A minibinder against Clostridium botulinum ribosomal RNA large subunit methyltransferase H

The starting design is a helical minibinder of 92 residues that lays its second, third and fourth helices against a patch of helices and loops on ribosomal RNA large subunit methyltransferase H from Clostridium botulinum. Nothing here is measured in a lab: a model computes the structures and outcomes alike.

Target sequence: MNISIISVGKIKEKFLKAAIDEYSKRLSKYCKLNIIEVADEKTPDNASLKEENIIKEKEGNLILKHIKDNSFVIALDLKGKSITSEEFSDLIENCRLTGNSTIAFVIGGSLGLSQQVLSRANYKLSFSKMTFPHQLFRVMLLEQVYRAFRILCREPYHK

Starting design: MEELLEKALNAKEEELAEILEEIFPKLDDPELYVDAVGLVIFGLFKSLFLHAKDDLEKKAKIKEQAINFFENVESMKDEEMRERLKNWFKKQ

The two are predicted to dock like this:
């Protein structure tokens, strides 16, 4: 199974890089993981709603270019569905059983995802109703994917 | 975990990544798992906070988000740890 994580912005912090590297190592026995960073746009301090939408669309177009054909697209969105780790593992297994070659997770920048990306998404997932720095979602997603594979393989991790 | 908590609270930005290597084995222990995840999340927030340097507006936002997370997280078993992690940000 191929899993792509397409995120806006580059991780610069050593701790975040180390966490991503460790989860990628742990995931390597379950899937082929691809982590793709797309360029973020600088947001002016007092950006209007129009300026924000233009930035989101530019970032969204970059995301869309990296989505492979036949991908099942899961967008991380505050308005998405909140599910349990068991339900998330079932979502991943159902994608595998229905012949999807790739699951593509997409994470927006600080402004969130464009409507074009949200319309492309096959599923909208919410980790929390609370806001987090977008860089944290990348690590939190990797943790949840790892837990999902541990549940699917019935290994002692999630209790 | 007390030793790891003390290390994480006192760590400089460049030291946080090394502490992560000590935290990750705890994720494999069902009794320690949820508190270890909490410590990883603390490290993530602290790393972003320290990396922001002179960007006071960004630091204030990260501080607010971290305090809100630790106030509302219900899964952590060690309440003293949770409060100490939250209070680190309150003191900033």
């Amino acid at each position: 199974m191929n899993i792509s994580i397409i995120s806006v912005g580059k991780i610069k912090e050593k701790f975040l890089k180390a966490a991503i590297d460790e989860y990628s190592k742990r995931l390597s026995k379950y899937c082929k993981l691809n982590i793709i960073e797309v360029a973020d746009e600088k947001t002016p301090d007092n950006a209007s709603l129009k300026e924000e939408n233009i930035i989101k669309e530019k970032e969204g177009n970059l995301i869309l270019k990296h989505i492979k054909d036949n991908s099942f697209v899961i967008a991380l969105d505050l308005k998405g569905k909140s599910i349990t780790s068991e339900e998330f593992s079932d979502l991943i297994e159902n994608c595998r059983l229905t012949g999807n070659s790739t699951i593509a997770f997409v994470i927006g920048g600080s402004l969130g995802l464009s409507q074009q990306v949200l319309s492309r998404a096959n599923y909208k997932l919410s980790f929390s109703k609370m806001t987090f720095p977008h860089q944290l979602f990348r690590v939190m997603l990797l943790e949840q994917v790892y837990r999902a594979f541990r549940i699917l393989c019935r290994e002692p991790y999630h209790k | 975990m007390e030793e790891l908590l003390e290390k994480a609270l006192n760590a400089k930005e460049e030291e946080l990544a090394e502490i992560l290597e000590e935290i990750f084995p705890k994720l494999d222990d069902p009794e320690l798992y949820v508190d270890a995840v909490g410590l990883v999340i603390f490290g993530l927030f602290k790393s972003l906070f320290l990396h922001a340097k002179d960007d006071l507006e960004k630091k204030a936002k990260i501080k607010e988000q971290a305090i809100n997370f630790f106030e509302n997280v219900e899964s952590m078993k060690d309440e003293e740890m949770r409060e100490r992690l939250k209070n680190w940000f309150k003191k900033q």

On binder helix 2, L16 and L20 rest on target F15, F24 and L27 meet target Y23, and D28 forms salt bridges with target R26 and R150. On helix 3, binder Y33 hydrogen-bonds to target E143, while binder L44, F45 and L48 cover a largely nonpolar surface that includes target L16, F132, P133, L136 and V139. Helix 4 brings binder Q65 and F69 against the target loop around F132. Each mutant is compared with the reference, the best design so far, which at first is the starting design.

1. L20->K, in binder helix 2, makes the design far less likely to bind, by the model. The leucine lies against target F15, A18 and A19, whereas with lysine the model cannot place the binder reliably, so there are no new contacts to read. The likely cause is a charge pushed onto a nonpolar patch that offers nothing to compensate for its lost water. The reference keeps L20.

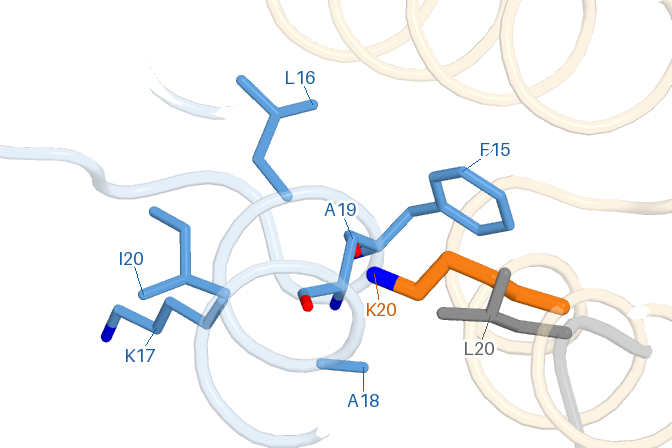
L20->K is laid onto the earlier design's pose, with the old side chain gray, the new one orange and target residues, including F15, A18 and A19, blue. The close-ups each come from a single predicted structure, whose polar contacts are dashed; only those that persist from model to model count as bonds in the text.

2. L20->W, at the same position, leaves the predicted chance of binding about where it was. Tryptophan covers target F15, A18 and A19 as leucine does and adds a hydrogen bond to the F15 backbone. Elsewhere, binder A17 gains target K14, but binder F24 loses target A19 and binder L48 loses target L136. Taken with the lysine result, this suggests that the site needs hydrophobic character and is flexible about size. Leucine stays.

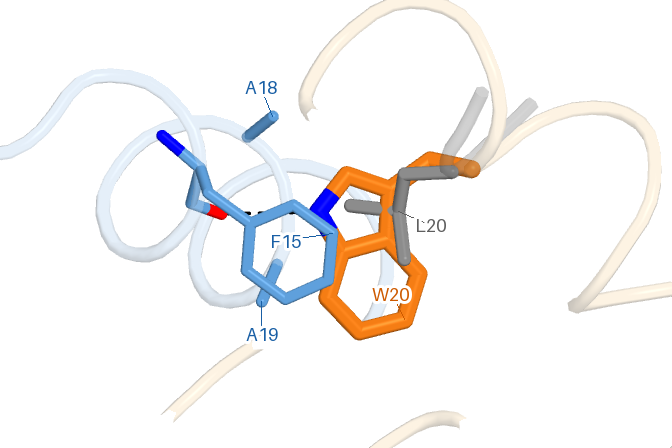
L20->W is shown with target F15, A18 and A19.

3. With S47->Y, in binder helix 3, the model finds binding about as likely as before. Serine touches target F15, and the tyrosine extends to target E13 as well. Other contacts shift in both directions: binder Y33 picks up target Y146, for example, while binder F24 leaves target Y23. The gains and losses may simply cancel, and the substitution is not kept.

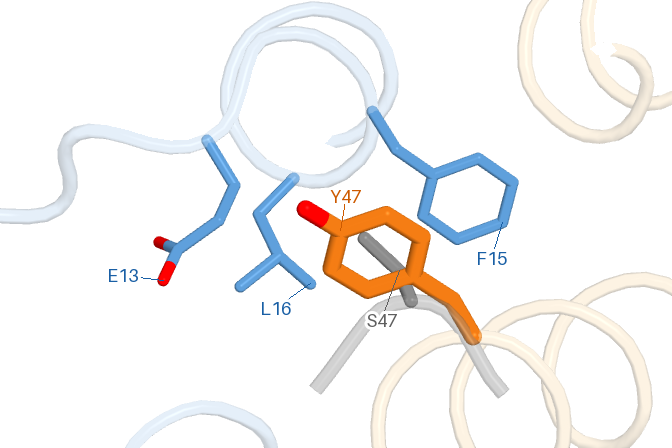
S47->Y is shown beside target E13, F15 and L16.

4. E21->K, in binder helix 2, gives a mutant that the model rates more likely to bind. Neither side chain holds a steady contact with the target, so direct contacts do not explain the gain. Target E22 is nearby, and replacing a negative charge with a positive one plausibly eases repulsion at a distance. This mutant becomes the reference.

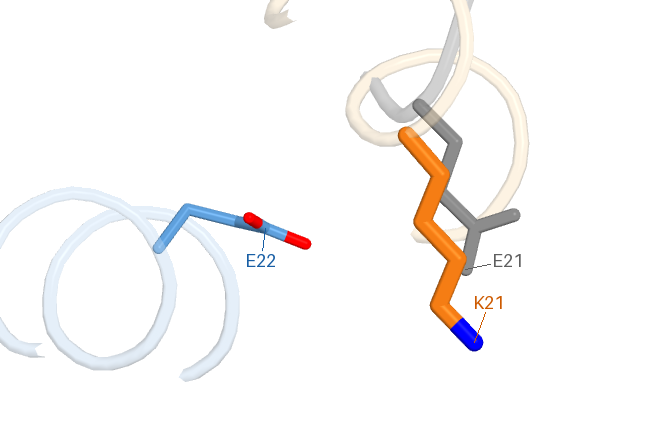
E21->K is shown with target E22.

5. V40->I, in binder helix 3, makes binding far more likely in the model. Both valine and isoleucine only graze target F15 and Y23. Elsewhere, binder Y33 gains target Y146 and binder L48 loses target Q135, which hardly accounts for so large an effect. The extra carbon may fill space at the edge of the binder's core, or isoleucine's greater liking for helices may steady helix 3. I40 is carried forward with K21.

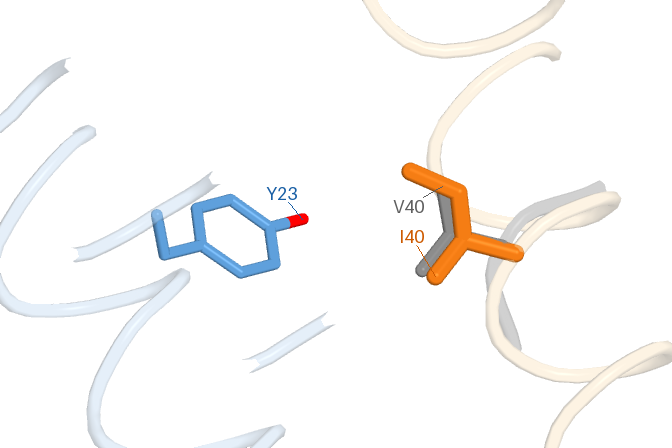
V40->I is shown next to target Y23.

6. I41->M, one residue along helix 3, has no clear effect on the modelled likelihood of binding. Isoleucine makes no lasting contact with the target, while the longer methionine reaches target M140. That nonpolar contact may be worth no more than the cost of ordering a flexible side chain. The reference retains I41.

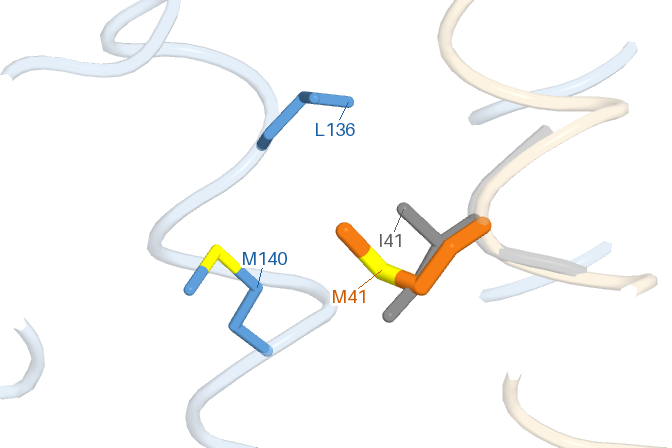
I41->M is shown with target L136 and M140.

7. After D28->G, in binder helix 2, the design is less likely to bind, by the model. In the reference, the aspartate forms a salt bridge with target R26, and glycine has no side chain to replace it. The hydrogen bond from the binder's F24 backbone to R26 also goes, as does the contact of binder Y33 with target Y146, although binder L48 regains target Q135. Losing the charge pair probably matters, and glycine may also loosen the helix. D28 stays.

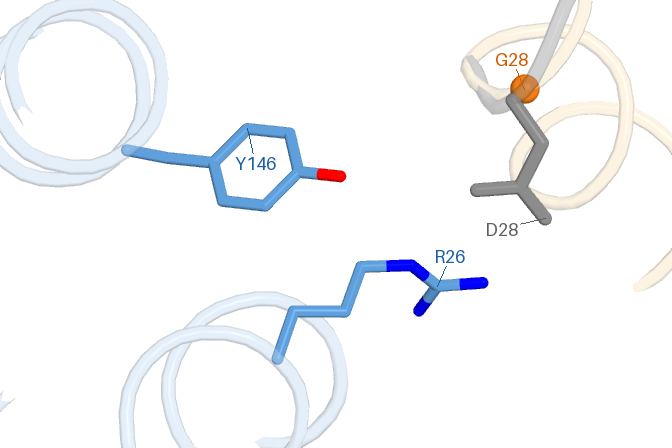
D28->G is shown with target R26 and Y146.

8. S47->G, in binder helix 3, raises the predicted likelihood of binding. Glycine only brushes target F15, where serine rests against it, and the surroundings rearrange. Binder E13 now meets target F15, binder K21 meets target E22, and binder L44 reaches target A19. Meanwhile, binder L16 eases off F15 and binder L20 leaves target A18 and A19. Removing the side chain may let the target helix settle differently, though tyrosine's neutral result shows that bulk here is not simply penalized. G47 joins K21 and I40 in the reference.

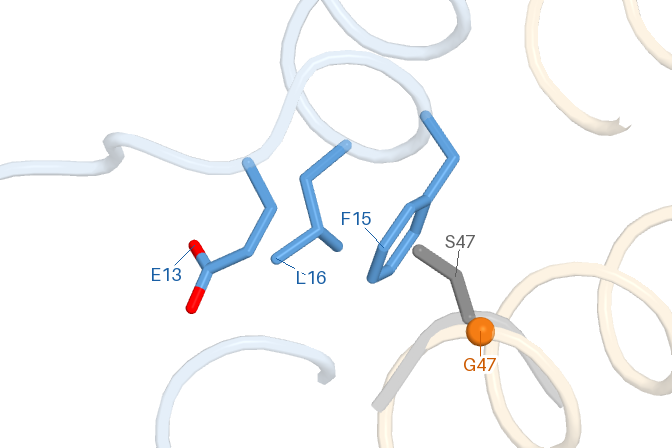
S47->G is shown beside target E13, F15 and L16.

9. F69->Y, in binder helix 4, is neither more nor less likely to bind than the reference, by the model. Phenylalanine lies against target M130 and F132, and tyrosine keeps only F132. The retained contact between aromatic rings seems sufficient, and the added hydroxyl finds no hydrogen-bond partner on the target. F69 is retained.

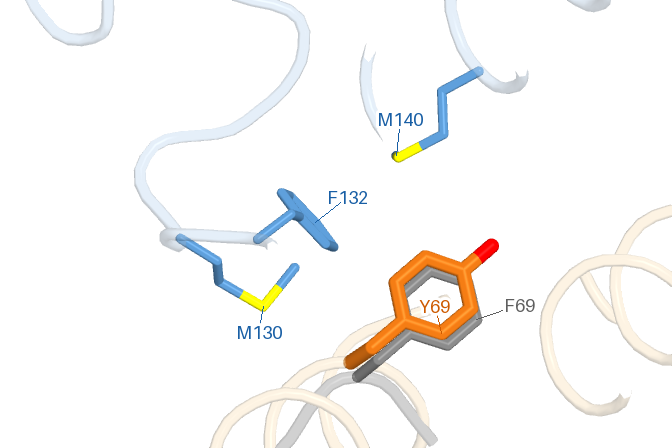
F69->Y is shown with target M130, F132 and M140.

10. P30->W, in the loop between binder helices 2 and 3, leaves the model's view of binding essentially unchanged. Proline sits against target P156 and Y157, whereas tryptophan lies on target R150 and I151. The large ring appears to trade one patch for another of similar value, and it is not carried forward.

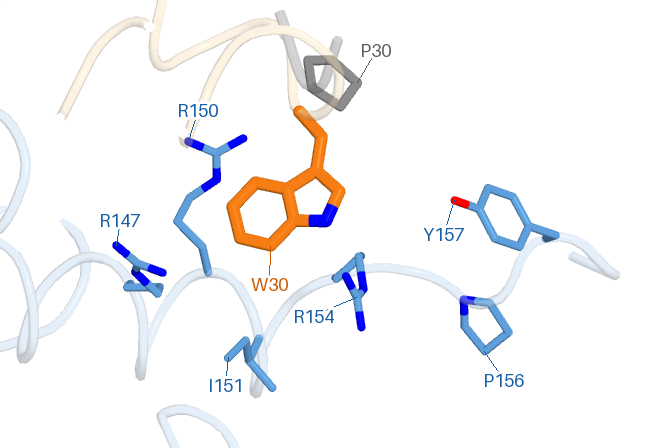
P30->W is shown among target residues including R150, I151, P156 and Y157.

11. P30->D, in the same loop, also comes out level with the reference in predicted binding. Aspartate gives up proline's contacts with target P156 and Y157 and forms salt bridges with target R150 and R154. An acid suits these arginines, but salt bridges at an interface rim compete with water and often yield little. Since such different side chains fare alike, the position looks permissive. Proline remains.

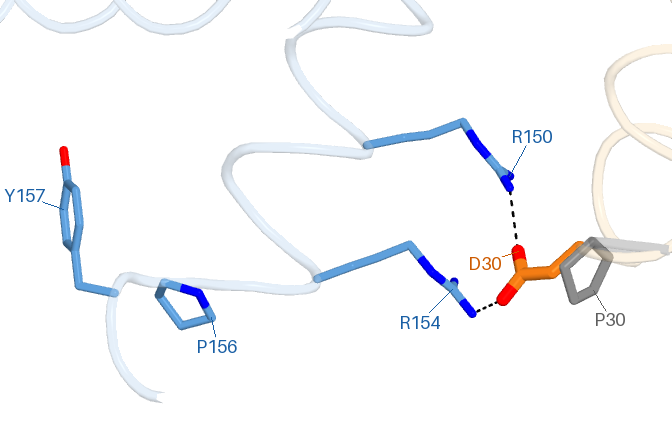
P30->D is shown with target R150, R154, P156 and Y157.

12. For L16->I, in binder helix 2, the model sees no real change in the chance of binding. The leucine only skims target F15 in this reference, and isoleucine makes fuller contact. However, binder H51 loses F15 and binder K21 loses target E22, which may offset the local gain. The binder keeps L16.

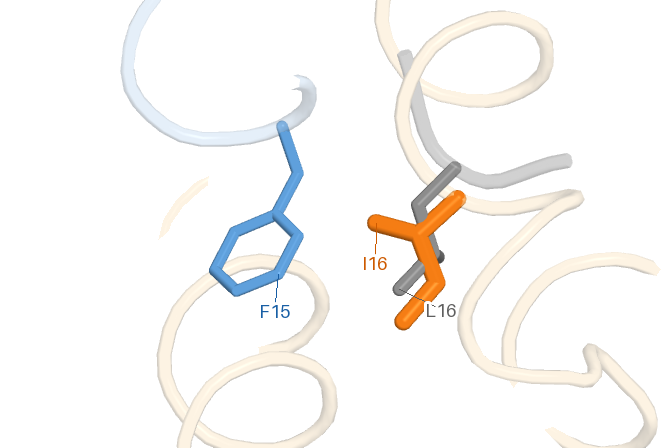
Binder L16->I is shown with target F15.

13. L5->A, in binder helix 1, yields a mutant about as likely to bind as the reference, by the model. Neither residue has a persistent contact with the target, and the interface contacts stay the same. The modelled fold apparently tolerates a smaller side chain this far from the binding face. The reference is unchanged.

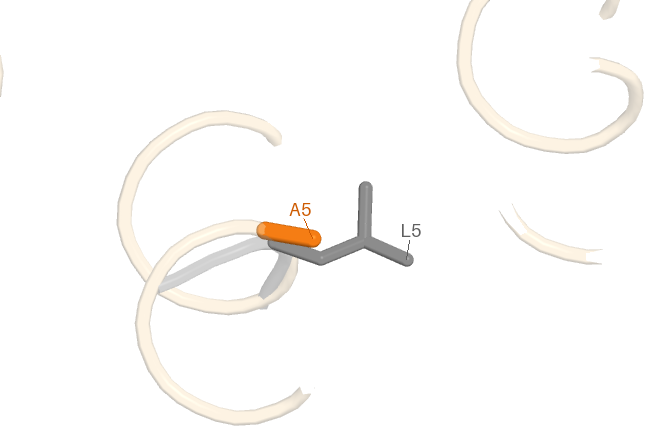
L5->A is shown with no target residue close enough to be drawn.

14. F45->Y, in binder helix 3, makes little difference to predicted binding. Phenylalanine contacts target F132, P133 and L136, and tyrosine holds P133 and L136 while losing F132. The ring common to both presumably does most of the work, with the hydroxyl tolerated but unrewarded on this nonpolar surface. F45 stays.

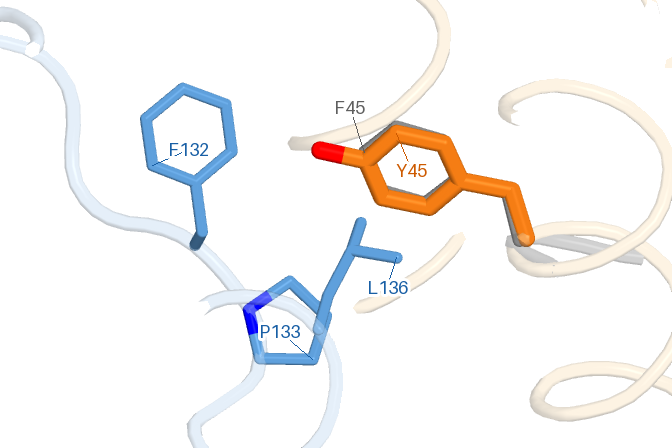
F45->Y is shown against target F132, P133 and L136.

15. With Q65->E, in binder helix 4, the computed likelihood of binding holds steady. Glutamate has nearly the shape of glutamine and keeps both its hydrogen bond to target T131 and its packing along target T131, F132 and P133. The new charge forms no salt bridge and seems to matter little. The reference keeps Q65.

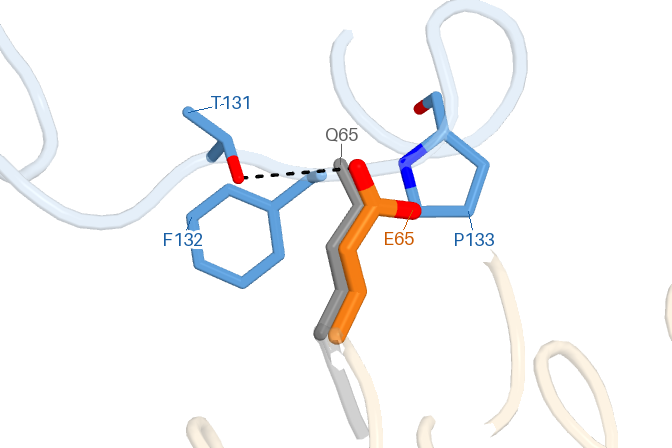
Q65->E is shown with target T131, F132 and P133.

16. Q65->H, at the same site, is again on a par with the reference for binding, by the model. Histidine preserves the hydrogen bond to target T131 and adds one to that residue's backbone, but loses target F132. Binder I41 also gains target M140, and binder L48 gains target Q135. These additions bring no clear benefit, which suggests that a polar side chain able to reach T131 is enough. Histidine is not adopted.

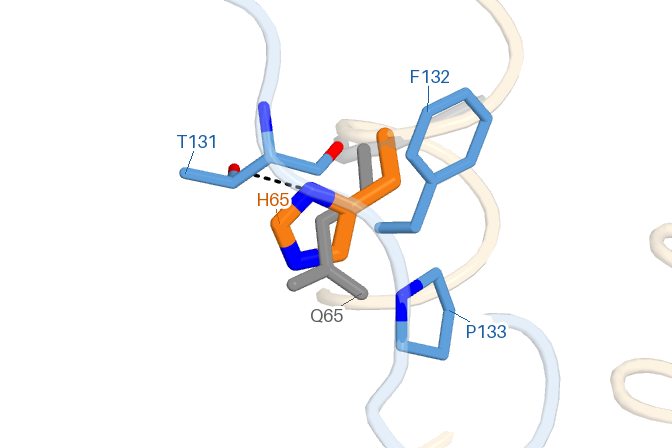
Q65->H is shown beside target T131, F132 and P133.

17. L48->T, in binder helix 3, leaves binding about equally likely in the model. Leucine spans target F15 and P133, while the shorter threonine reaches only P133. Binder L44 loses target F15 and L16, binder Y33 loses target R147, and binder I62 gains target P133. The contacts do not explain why this thinner packing goes unpenalized. L48 is kept.

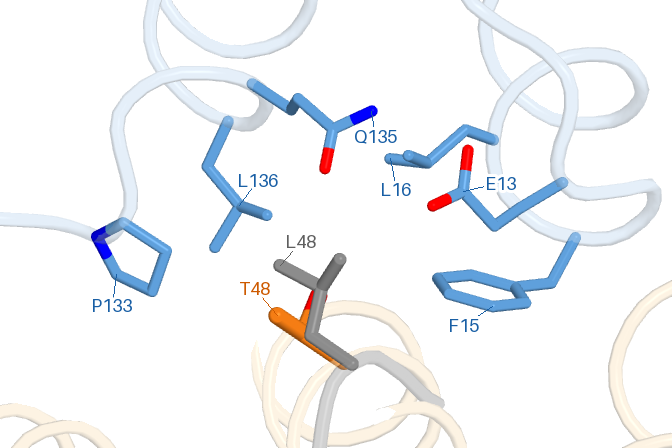
L48->T is shown among target residues including F15, L16, P133 and L136.

The best design of the series is mutant 8, which carries E21->K, V40->I and S47->G. By the model, it is far more likely to bind than the starting design, and its interface is predicted with confidence.

Final design: MEELLEKALNAKEEELAEILKEIFPKLDDPELYVDAVGLIIFGLFKGLFLHAKDDLEKKAKIKEQAINFFENVESMKDEEMRERLKNWFKKQ

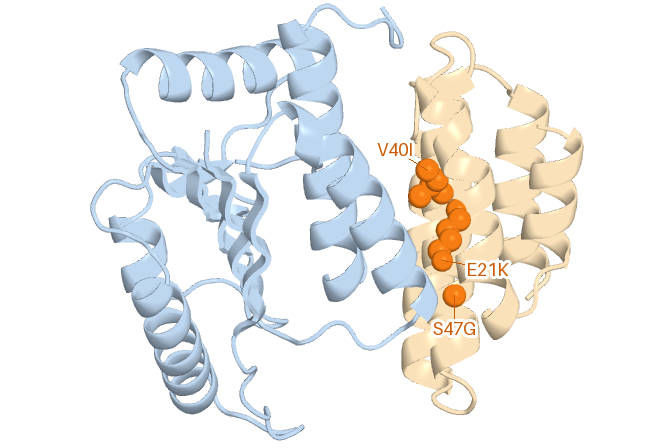
The whole final complex is shown with the target pale blue, the binder pale orange and the side chains that differ from the start as orange spheres.

The predictions favor a binder that covers the target's nonpolar surface from F15 and Y23 across to F132, P133 and L136. Binder L20, F24, L27, L44, F45, L48 and F69 supply that cover, and binder Y33 adds a hydrogen bond to target E143. The case for F24, L27, Y33 and L44 rests on contacts alone, since no mutant varies them. Position 20 needs a hydrophobic side chain, with leucine and tryptophan doing equally well. Positions 45 and 69 accept phenylalanine or tyrosine, and position 48 tolerates threonine.

Around that surface, the predictions favor aspartate at binder position 28 facing target R26, and lysine over glutamate at 21 near target E22. Glutamine, glutamate and histidine all serve at 65, each bonding to target T131. Isoleucine at 40 and glycine at 47 are preferred even though both make only light contact, so positions bordering the interface deserve attention. The substitutions to avoid are lysine, and probably any charge, at 20, and glycine in place of the acid at 28. New contacts alone are a poor guide, since those made from binder positions 16, 30, 41 and 65 leave predicted binding about the same.